Q: The target is the receiver domain of a two-component response regulator from Zobellia: MINTIVLVDDNNATNFIHETYLRRVNCAENILAFTMGQKAIDYLSNAEAFPELIFIDINMPTMDAWEFMDLYSELDPKLKINTRVILLTTSIIPSDADKMTKYREIKDMMYKPLNEEAIRGIMHEHFNLSF

The starting binder is a nanobody, numbered sequentially along its chain: QVQLVETGGGLVQPGGSLRLSCTASGFTVNDYTMNWVRQAPGKGLEWLSGIWPGIDTINYADSVKGRFTISRDNAKNTLYLQMNSLQPDDTAVYFCAKTPGYSIRASTINSLDIWGQGTQVTVSS

A model of the two together, with the target as the first chain:
Amino acid sequence: MINTIVLVDDNNATNFIHETYLRRVNCAENILAFTMGQKAIDYLSNAEAFPELIFIDINMPTMDAWEFMDLYSELDPKLKINTRVILLTTSIIPSDADKMTKYREIKDMMYKPLNEEAIRGIMHEHFNLSF
Amino acid sequence: QVQLVETGGGLVQPGGSLRLSCTASGFTVNDYTMNWVRQAPGKGLEWLSGIWPGIDTINYADSVKGRFTISRDNAKNTLYLQMNSLQPDDTAVYFCAKTPGYSIRASTINSLDIWGQGTQVTVSS
């Protein structure tokens, strides 16, 4: 079980579905959902400990994932050392693939919505945990 | 039933070329990120290359970049690895492997869910 997962998606229904699956797998102590990328950045800027996992929707209307990653990259690297960022999308385009290579903090890109199989896969791959 | 079968391995002289094939059964290769991985004698697994689903986004390990080319033929449901300028340290068992359907880019070998049996490539004079 990891401590904290952050969800960043402008769609409340998507955040609810992902939180529901995460709680059913019981893989994290805390799940924090944000509908605005800036609010997630503000939370991280004031946090003493970072989440181990951040899921970010690529296409958000006020702040897309790339703008989020620019701000995130400015945060204290010592606090980010154990944090993995995964991008979520409904479809892939070549420009997203190119942009993804600019940010080493981004560990994966996945299709949304995540289901329990995907969450168990992430826990196994990134944290060596089985559920 | 899901299966990957590699062919095209063999003995080749240094500087030579080989083309490996990987044919899938039970799923469509274009729907998943597909990967080539090798295991040299006495060494661990080394990821070589991957190609993203539906588009031609391709990544290579530094060790093979410029010498190896991944491609796929959707009509034949087959993945290829063209290997040029082969050297003795390219000697290995070569595997194709599938990334799980929820992921677009495999970040490690641990993420690969379906593997072929492997094909031996030996580079020797």
């Amino acid at each position: 079980m990891i401590n904290t997962i952050v969800l960043v998606d402008d769609n409340n229904a998507t955040n609810f579905i992902h939180e529901t699956y995460l709680r059913r797998v019981n893989c994290a102590e805390n799940i924090l959902a944000f509908t605005m990328g800036q609010k997630a950045i503000d939370y991280l800027s004031n946090a003493e400990a970072f989440p181990e996992l951040i899921f970010i929707d690529i296409n958000m209307p006020t702040m897309d994932a790339w703008e989020f990653m620019d701000l995130y990259s400015e945060l204290d690297p010592k606090l980010k050392i154990n944090t993995r960022v995964i991008l979520l999308t409904t479809s892939i385009i070549p420009s997203d693939a190119d942009k993804m290579t600019k940010y080493r903090e981004i560990k994966d890109m996945m299709y949304k919505p995540l289901n329990e199989e995907a969450i168990r896969g992430i826990m196994h791959e990134h944290f060596n945990l089985s559920f | 039933q899901v299966q990957l079968v590699e062919t095209g391995g063999g003995l080749v002289q240094p500087g030579g070329s080989l083309r490996l094939s990987c044919t899938a059964s039970g799923f469509t290769v274009n729907d998943y990120t597909m990967n080539w991985v090798r295991q040299a004698p006495g060494k661990g697994l080394e990821w070589l290359s991957g190609i993203w689903p539906g588009i031609d986004t391709i990544n290579y390990a530094d060790s093979v970049k410029g010498r190896f080319t991944i491609s796929r033929d959707n009509a034949k449901n087959t993945l290829y690895l063209q290997m040029n300028s082969l050297q003795p340290d390219d000697t290995a068992v070569y595997f194709c492997a599938k990334t799980p359907g929820y992921s677009i880019r495999a970040s490690t070998i641990n993420s690969l869910d379906i593997w072929g049996q492997g094909t031996q490539v030996t580079v020797s004079s």

A: All structures and binding outcomes here are predictions from modelled complexes, not measurements.

Q: The binder's Thr57, in CDR2, only grazes target Ala97. Does the binder bind better with T57F?

A: Yes, it is predicted to bind better, and this mutant becomes the working design. Phe57 rests against Ala97 and Asp98 on a target helix, and the ring probably covers surface that threonine cannot reach. The gain comes despite the loss of a hydrogen bond between binder Ser107 and target Glu125.

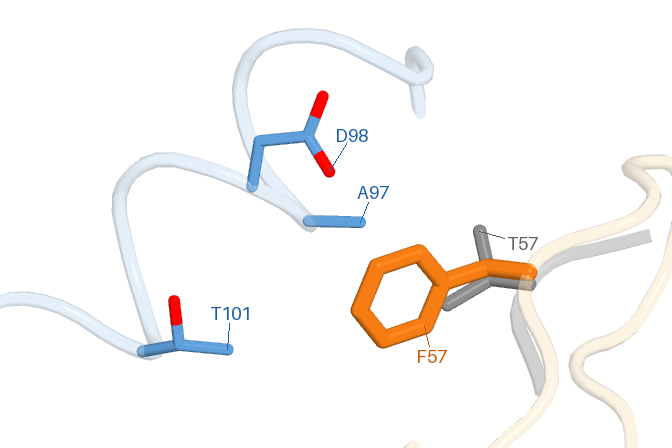
T57F beside target Ala97, Asp98 and Thr101, with the old side chain gray, the new one orange and target residues blue. Only one of the repeated predictions is pictured each time, with dashes for its possible hydrogen bonds; the text goes by what most predictions agree on, which may be fewer bonds.

Q: In CDR3, Tyr102 lies against target Met110, Glu117 and Ala118 and pairs backbones with Tyr111. Binder Arg105 touches target Met100 and hydrogen-bonds with Ile106, Lys107 and Asp108. Does Y102R/R105E weaken or strengthen the association?

A: It weakens the predicted association greatly, so the working design stays. The mutant cannot be placed reliably, leaving its contacts unknown. Losing aromatic packing could hurt, as could bringing a negative charge near target Asp108, but the two effects cannot be separated.

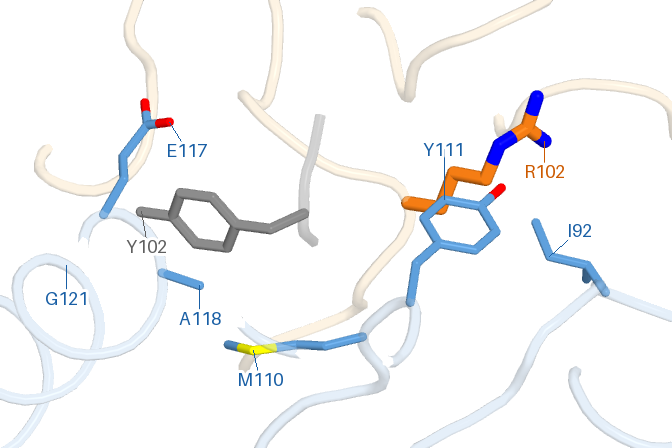
Y102R laid onto the earlier design's pose, near target Met110, Tyr111, Glu117 and Ala118.

Q: Ser107 in CDR3 now has no lasting contact with the target. After S107G, does binding go down?

A: No, predicted binding goes up, and the change is kept. Gly107 makes no stable contact either, so the contacts do not explain the gain. Glycine may allow the loop a backbone shape that is harder for serine.

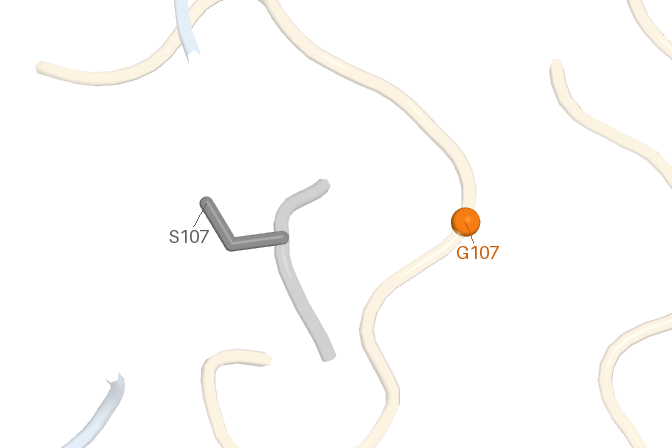
S107G, with the old binder laid onto the new pose and no target residue close enough to draw.

Q: Binder Phe57 currently touches target Ala97, Asp98 and Thr101. Does the reversion F57T outperform the working design?

A: No, it is predicted to underperform, and Phe57 stays. Threonine reaches only target Ala97, which supports the idea that broader coverage of this helix helps.

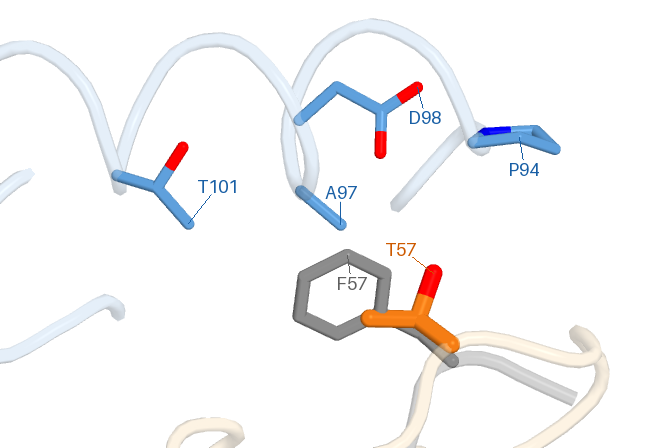
F57T beside target Pro94, Ala97, Asp98 and Thr101.

Q: Ser111 in CDR3 sits against target Glu125. Can you tell me whether S111T improves or worsens binding?

A: It worsens predicted binding and is dropped. Thr111 meets the same glutamate, so the contacts offer no clear reason why an extra methyl group should hurt.

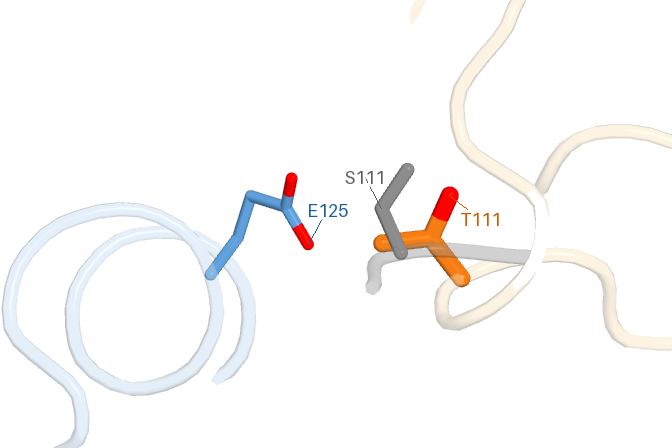
S111T beside target Glu125.

Q: Ile58 in CDR2 has no persistent target contact. Ile104 in CDR3 nestles among target Ile92, Met109, Met110 and Tyr111, with a backbone-to-backbone hydrogen bond to Met109. Is binding better with I58A/I104L?

A: Yes, modelled binding is better, and both changes are carried forward. Leu104 keeps the same partners, while binder Tyr102 gains contact with target Gly121 and loses its backbone bond to Tyr111. Leucine branches farther from the backbone and may fit this hydrophobic patch more comfortably, though Ala58 could also be responsible.

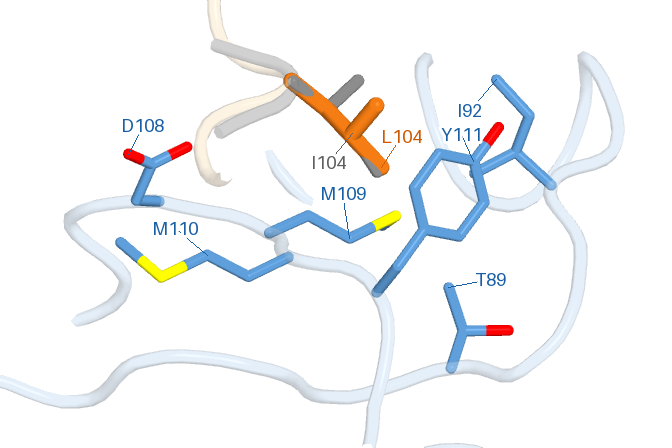
I104L among target Ile92, Met109, Met110 and Tyr111.

Q: Ala106 in CDR3 makes no regular contact with the target. Does A106P weaken or strengthen the association?

A: It strengthens it in the prediction and joins the working design. Pro106 has no stable target partner either, but the backbone of binder Leu104 gains a hydrogen bond to target Asp108. Proline restricts backbone rotation, so it may hold the loop in a useful shape.

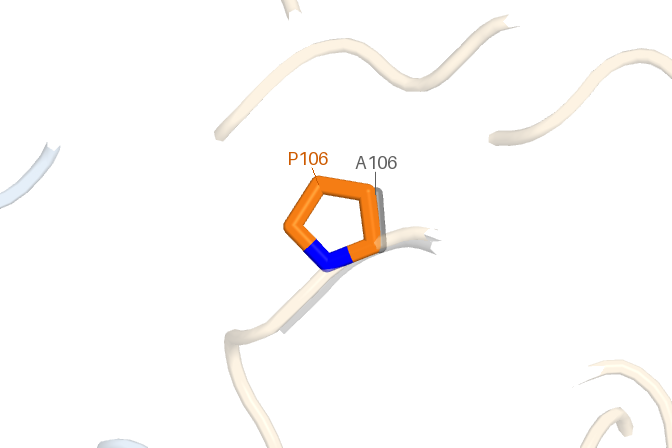
A106P, with no target residue near enough to show.

Q: Binder Tyr102 now touches target Met110, Ala118 and Gly121. Binder Leu104 occupies its hydrophobic patch, its backbone bonded to target Asp108 and Met109. Does binding fall after Y102N/L104I?

A: Yes, predicted binding falls sharply, and neither change is kept. No dependable bound arrangement emerges. Since earlier designs accommodate Ile104, suspicion falls on losing the tyrosine ring, but no mutant tests that change alone.

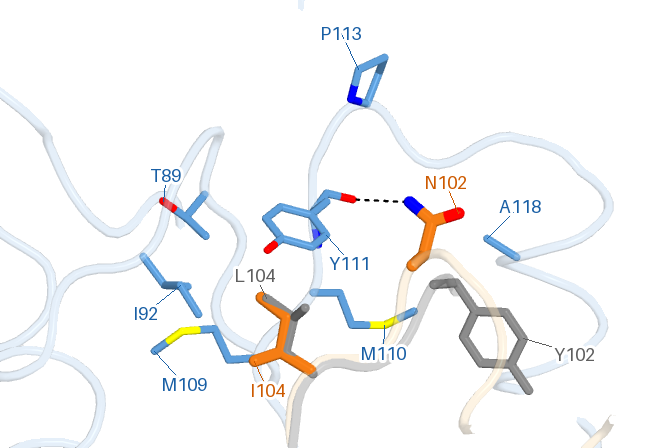
Y102N/L104I with target Ile92, Met109, Met110, Tyr111 and Ala118.

Q: Ile55 in CDR2 leans on target Ile92 and Pro94. Does I55M outperform the working design?

A: No, it underperforms in the model, so Ile55 stays. Met55 keeps both partners and adds target Ile93, but binder Trp52 loses contact with target Met109, and binder Leu104 loses its bond to target Asp108. The longer, more flexible side chain may shift the binder at the expense of these other contacts.

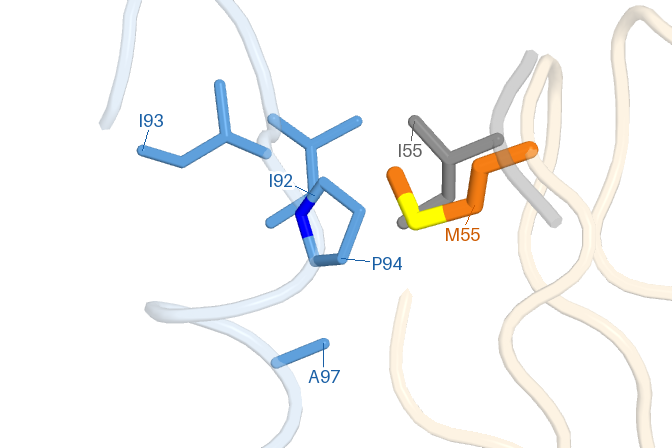
I55M beside target Ile92, Ile93, Pro94 and Ala97.

Q: Binder Ser111 still rests against target Glu125. Does S111T improve or worsen binding in the present working design?

A: Neither; this time the prediction looks neutral, and serine is retained. Thr111 again touches target Glu125. The cost of the methyl group seems to depend on the surrounding sequence, but it helps in neither setting.

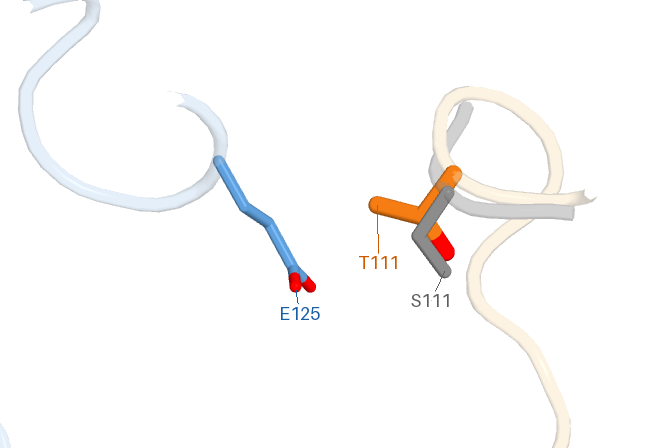
S111T next to target Glu125.

Q: Binder Leu104 contacts target Ile92, Met109, Met110 and Tyr111, while Thr108, also in CDR3, touches target Glu125. Does the binder do better with L104F/T108Y?

A: Yes, it is expected to bind better, and both changes enter the working design. Phe104 preserves the packing and backbone bonds of leucine. Binder Tyr108 lies against target Glu125 and His126 and hydrogen-bonds to the backbone of Lys107. Binder Tyr102 also regains target Glu117, and binder Ser111 forms a hydrogen bond to target Glu125. The rings plausibly fill the interface more completely, although neither can be credited alone.

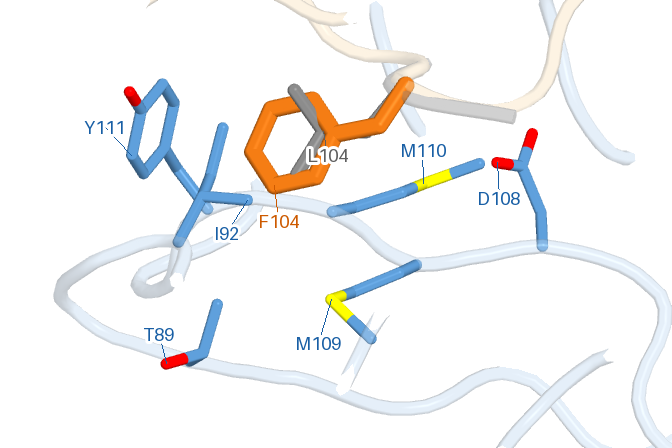
L104F among target Ile92, Asp108, Met109, Met110 and Tyr111.

Q: Binder Arg105 lies along target Met100 and Asp108, hydrogen-bonding to the backbone of Ile106 and, through its own backbone, to Asp108. Does R105N weaken or strengthen the association?

A: It is predicted to do neither, so Arg105 remains. Asn105 keeps the contacts with target Met100 and Asp108 and bonds to the backbone of Lys107 in place of Ile106. This suggests that a neutral hydrogen-bond donor serves about as well as a positive one.

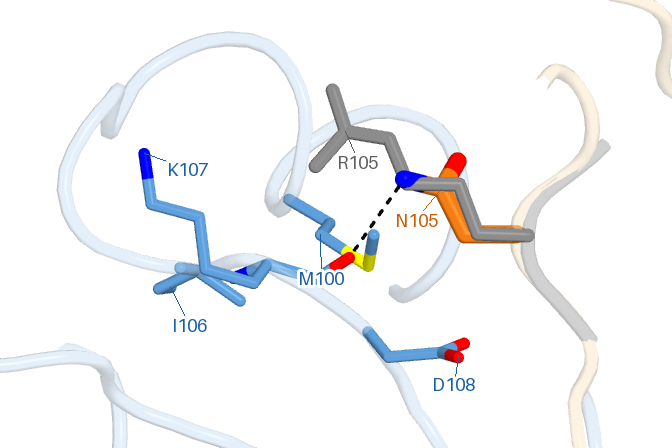
R105N beside target Met100, Ile106, Lys107 and Asp108.

Q: Trp52 in CDR2 spans target Ile92, Ala97, Met100 and Met109, and Ser103 in CDR3 hydrogen-bonds to target Asp108. Does binding drop after W52M/S103R?

A: Yes, computed binding drops steeply, and the mutant is set aside. Its position on the target is too uncertain to assign contacts. Methionine lacks tryptophan's broad face, and arginine may be too bulky for serine's place despite the nearby aspartate. Either or both could account for the loss.

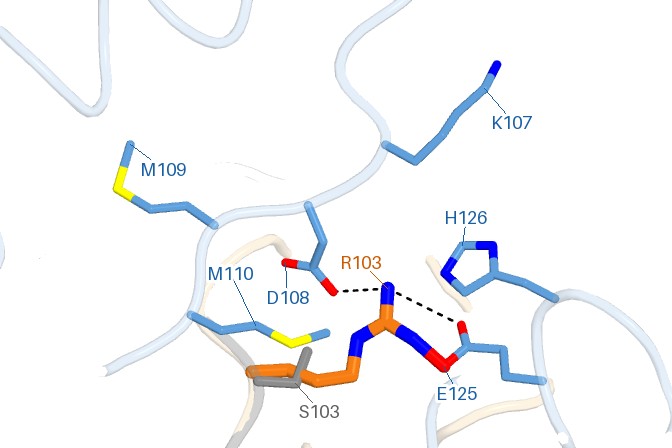
S103R with target Lys107, Asp108, Met109, Met110, Glu125 and His126.

Q: Binder Phe104 fits against target Ile92, Met109, Met110 and Tyr111. Does F104A outperform the working design?

A: No, its predicted binding is weaker, and Phe104 stays. Alanine preserves the backbone bonds to target Asp108 and Met109 but packs only against Met109, and binder Pro53 loses touch with target Ile92. Side-chain bulk here evidently adds something that backbone pairing does not supply.

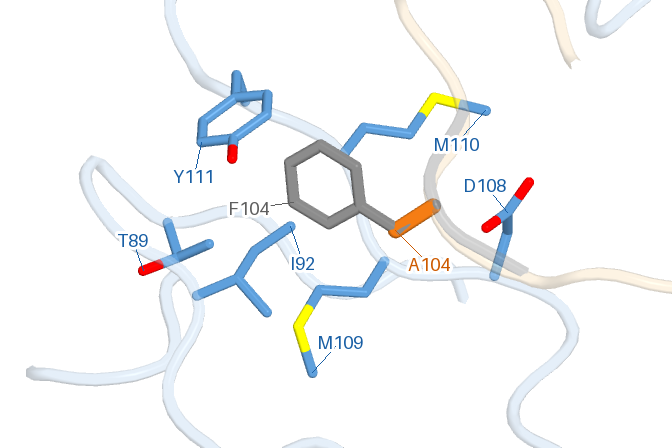
F104A among target Ile92, Met109, Met110 and Tyr111.

Q: Binder Phe57 covers target Ala97 and Asp98. Can you tell me whether F57W improves or worsens binding?

A: It worsens modelled binding and is not adopted. Trp57 touches the same residues, so the contacts leave this unexplained. With threonine also faring worse, phenylalanine may simply be the closest match in size and shape.

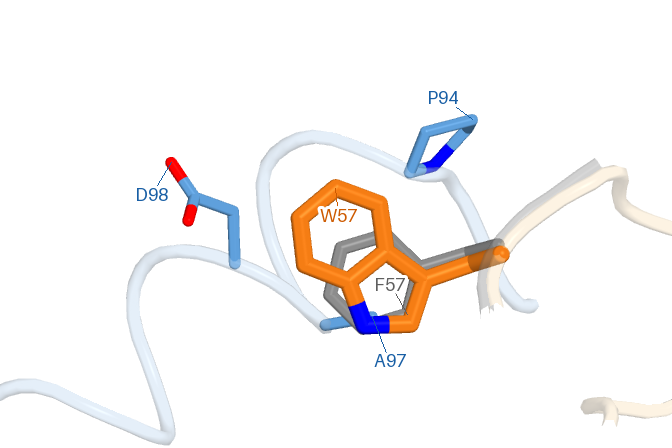
F57W beside target Pro94, Ala97 and Asp98.

Q: Which design comes out best overall?

A: The one carrying T57F/I58A/I104F/A106P/S107G/T108Y, which has a confidently modelled interface and is predicted to bind far better than the start: QVQLVETGGGLVQPGGSLRLSCTASGFTVNDYTMNWVRQAPGKGLEWLSGIWPGIDFANYADSVKGRFTISRDNAKNTLYLQMNSLQPDDTAVYFCAKTPGYSFRPGYINSLDIWGQGTQVTVSS

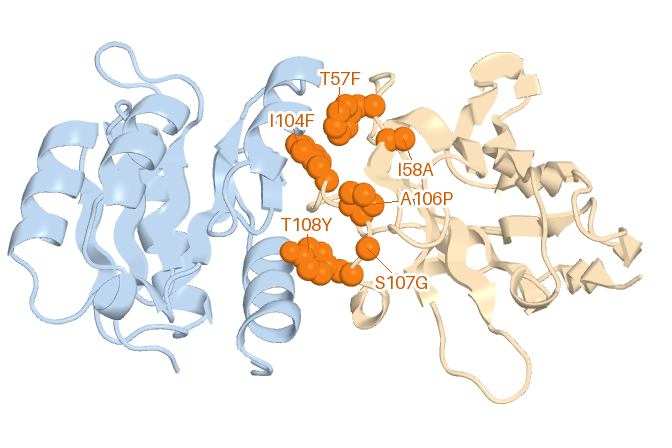
The whole final complex, with the target pale blue, the binder pale orange and side chains that differ from the start as orange spheres.

Q: What does this target want from a binder?

A: The predictions favor a CDR3 that hydrogen-bonds along the target strand at Asp108 and Met109 and covers the neighboring surface with large side chains. Binder position 104 suits a bulky hydrophobic residue such as phenylalanine. Binder Tyr102 bridges target Met110 and the helix around Ala118, while binder Tyr108 reaches from target Lys107 to Glu125 and His126. The binder's Ser103 and Ser111 offer small hydrogen-bond donors to the target's acidic side chains, and position 105 accepts arginine or asparagine. Pro106 and Gly107 are favored in the same loop, perhaps for its shape.

In CDR2, the preferred design sets Trp52, Pro53, Ile55 and Phe57 against target Ile92 and the adjoining helix.

The predictions argue against alanine at binder position 104, methionine at 55, and threonine or tryptophan at 57, while threonine at 111 is neutral at best. The largest predicted losses come from paired changes that remove Tyr102 or Trp52, so the cautious choice is to keep both rings and to avoid the accompanying glutamate at 105 and arginine at 103.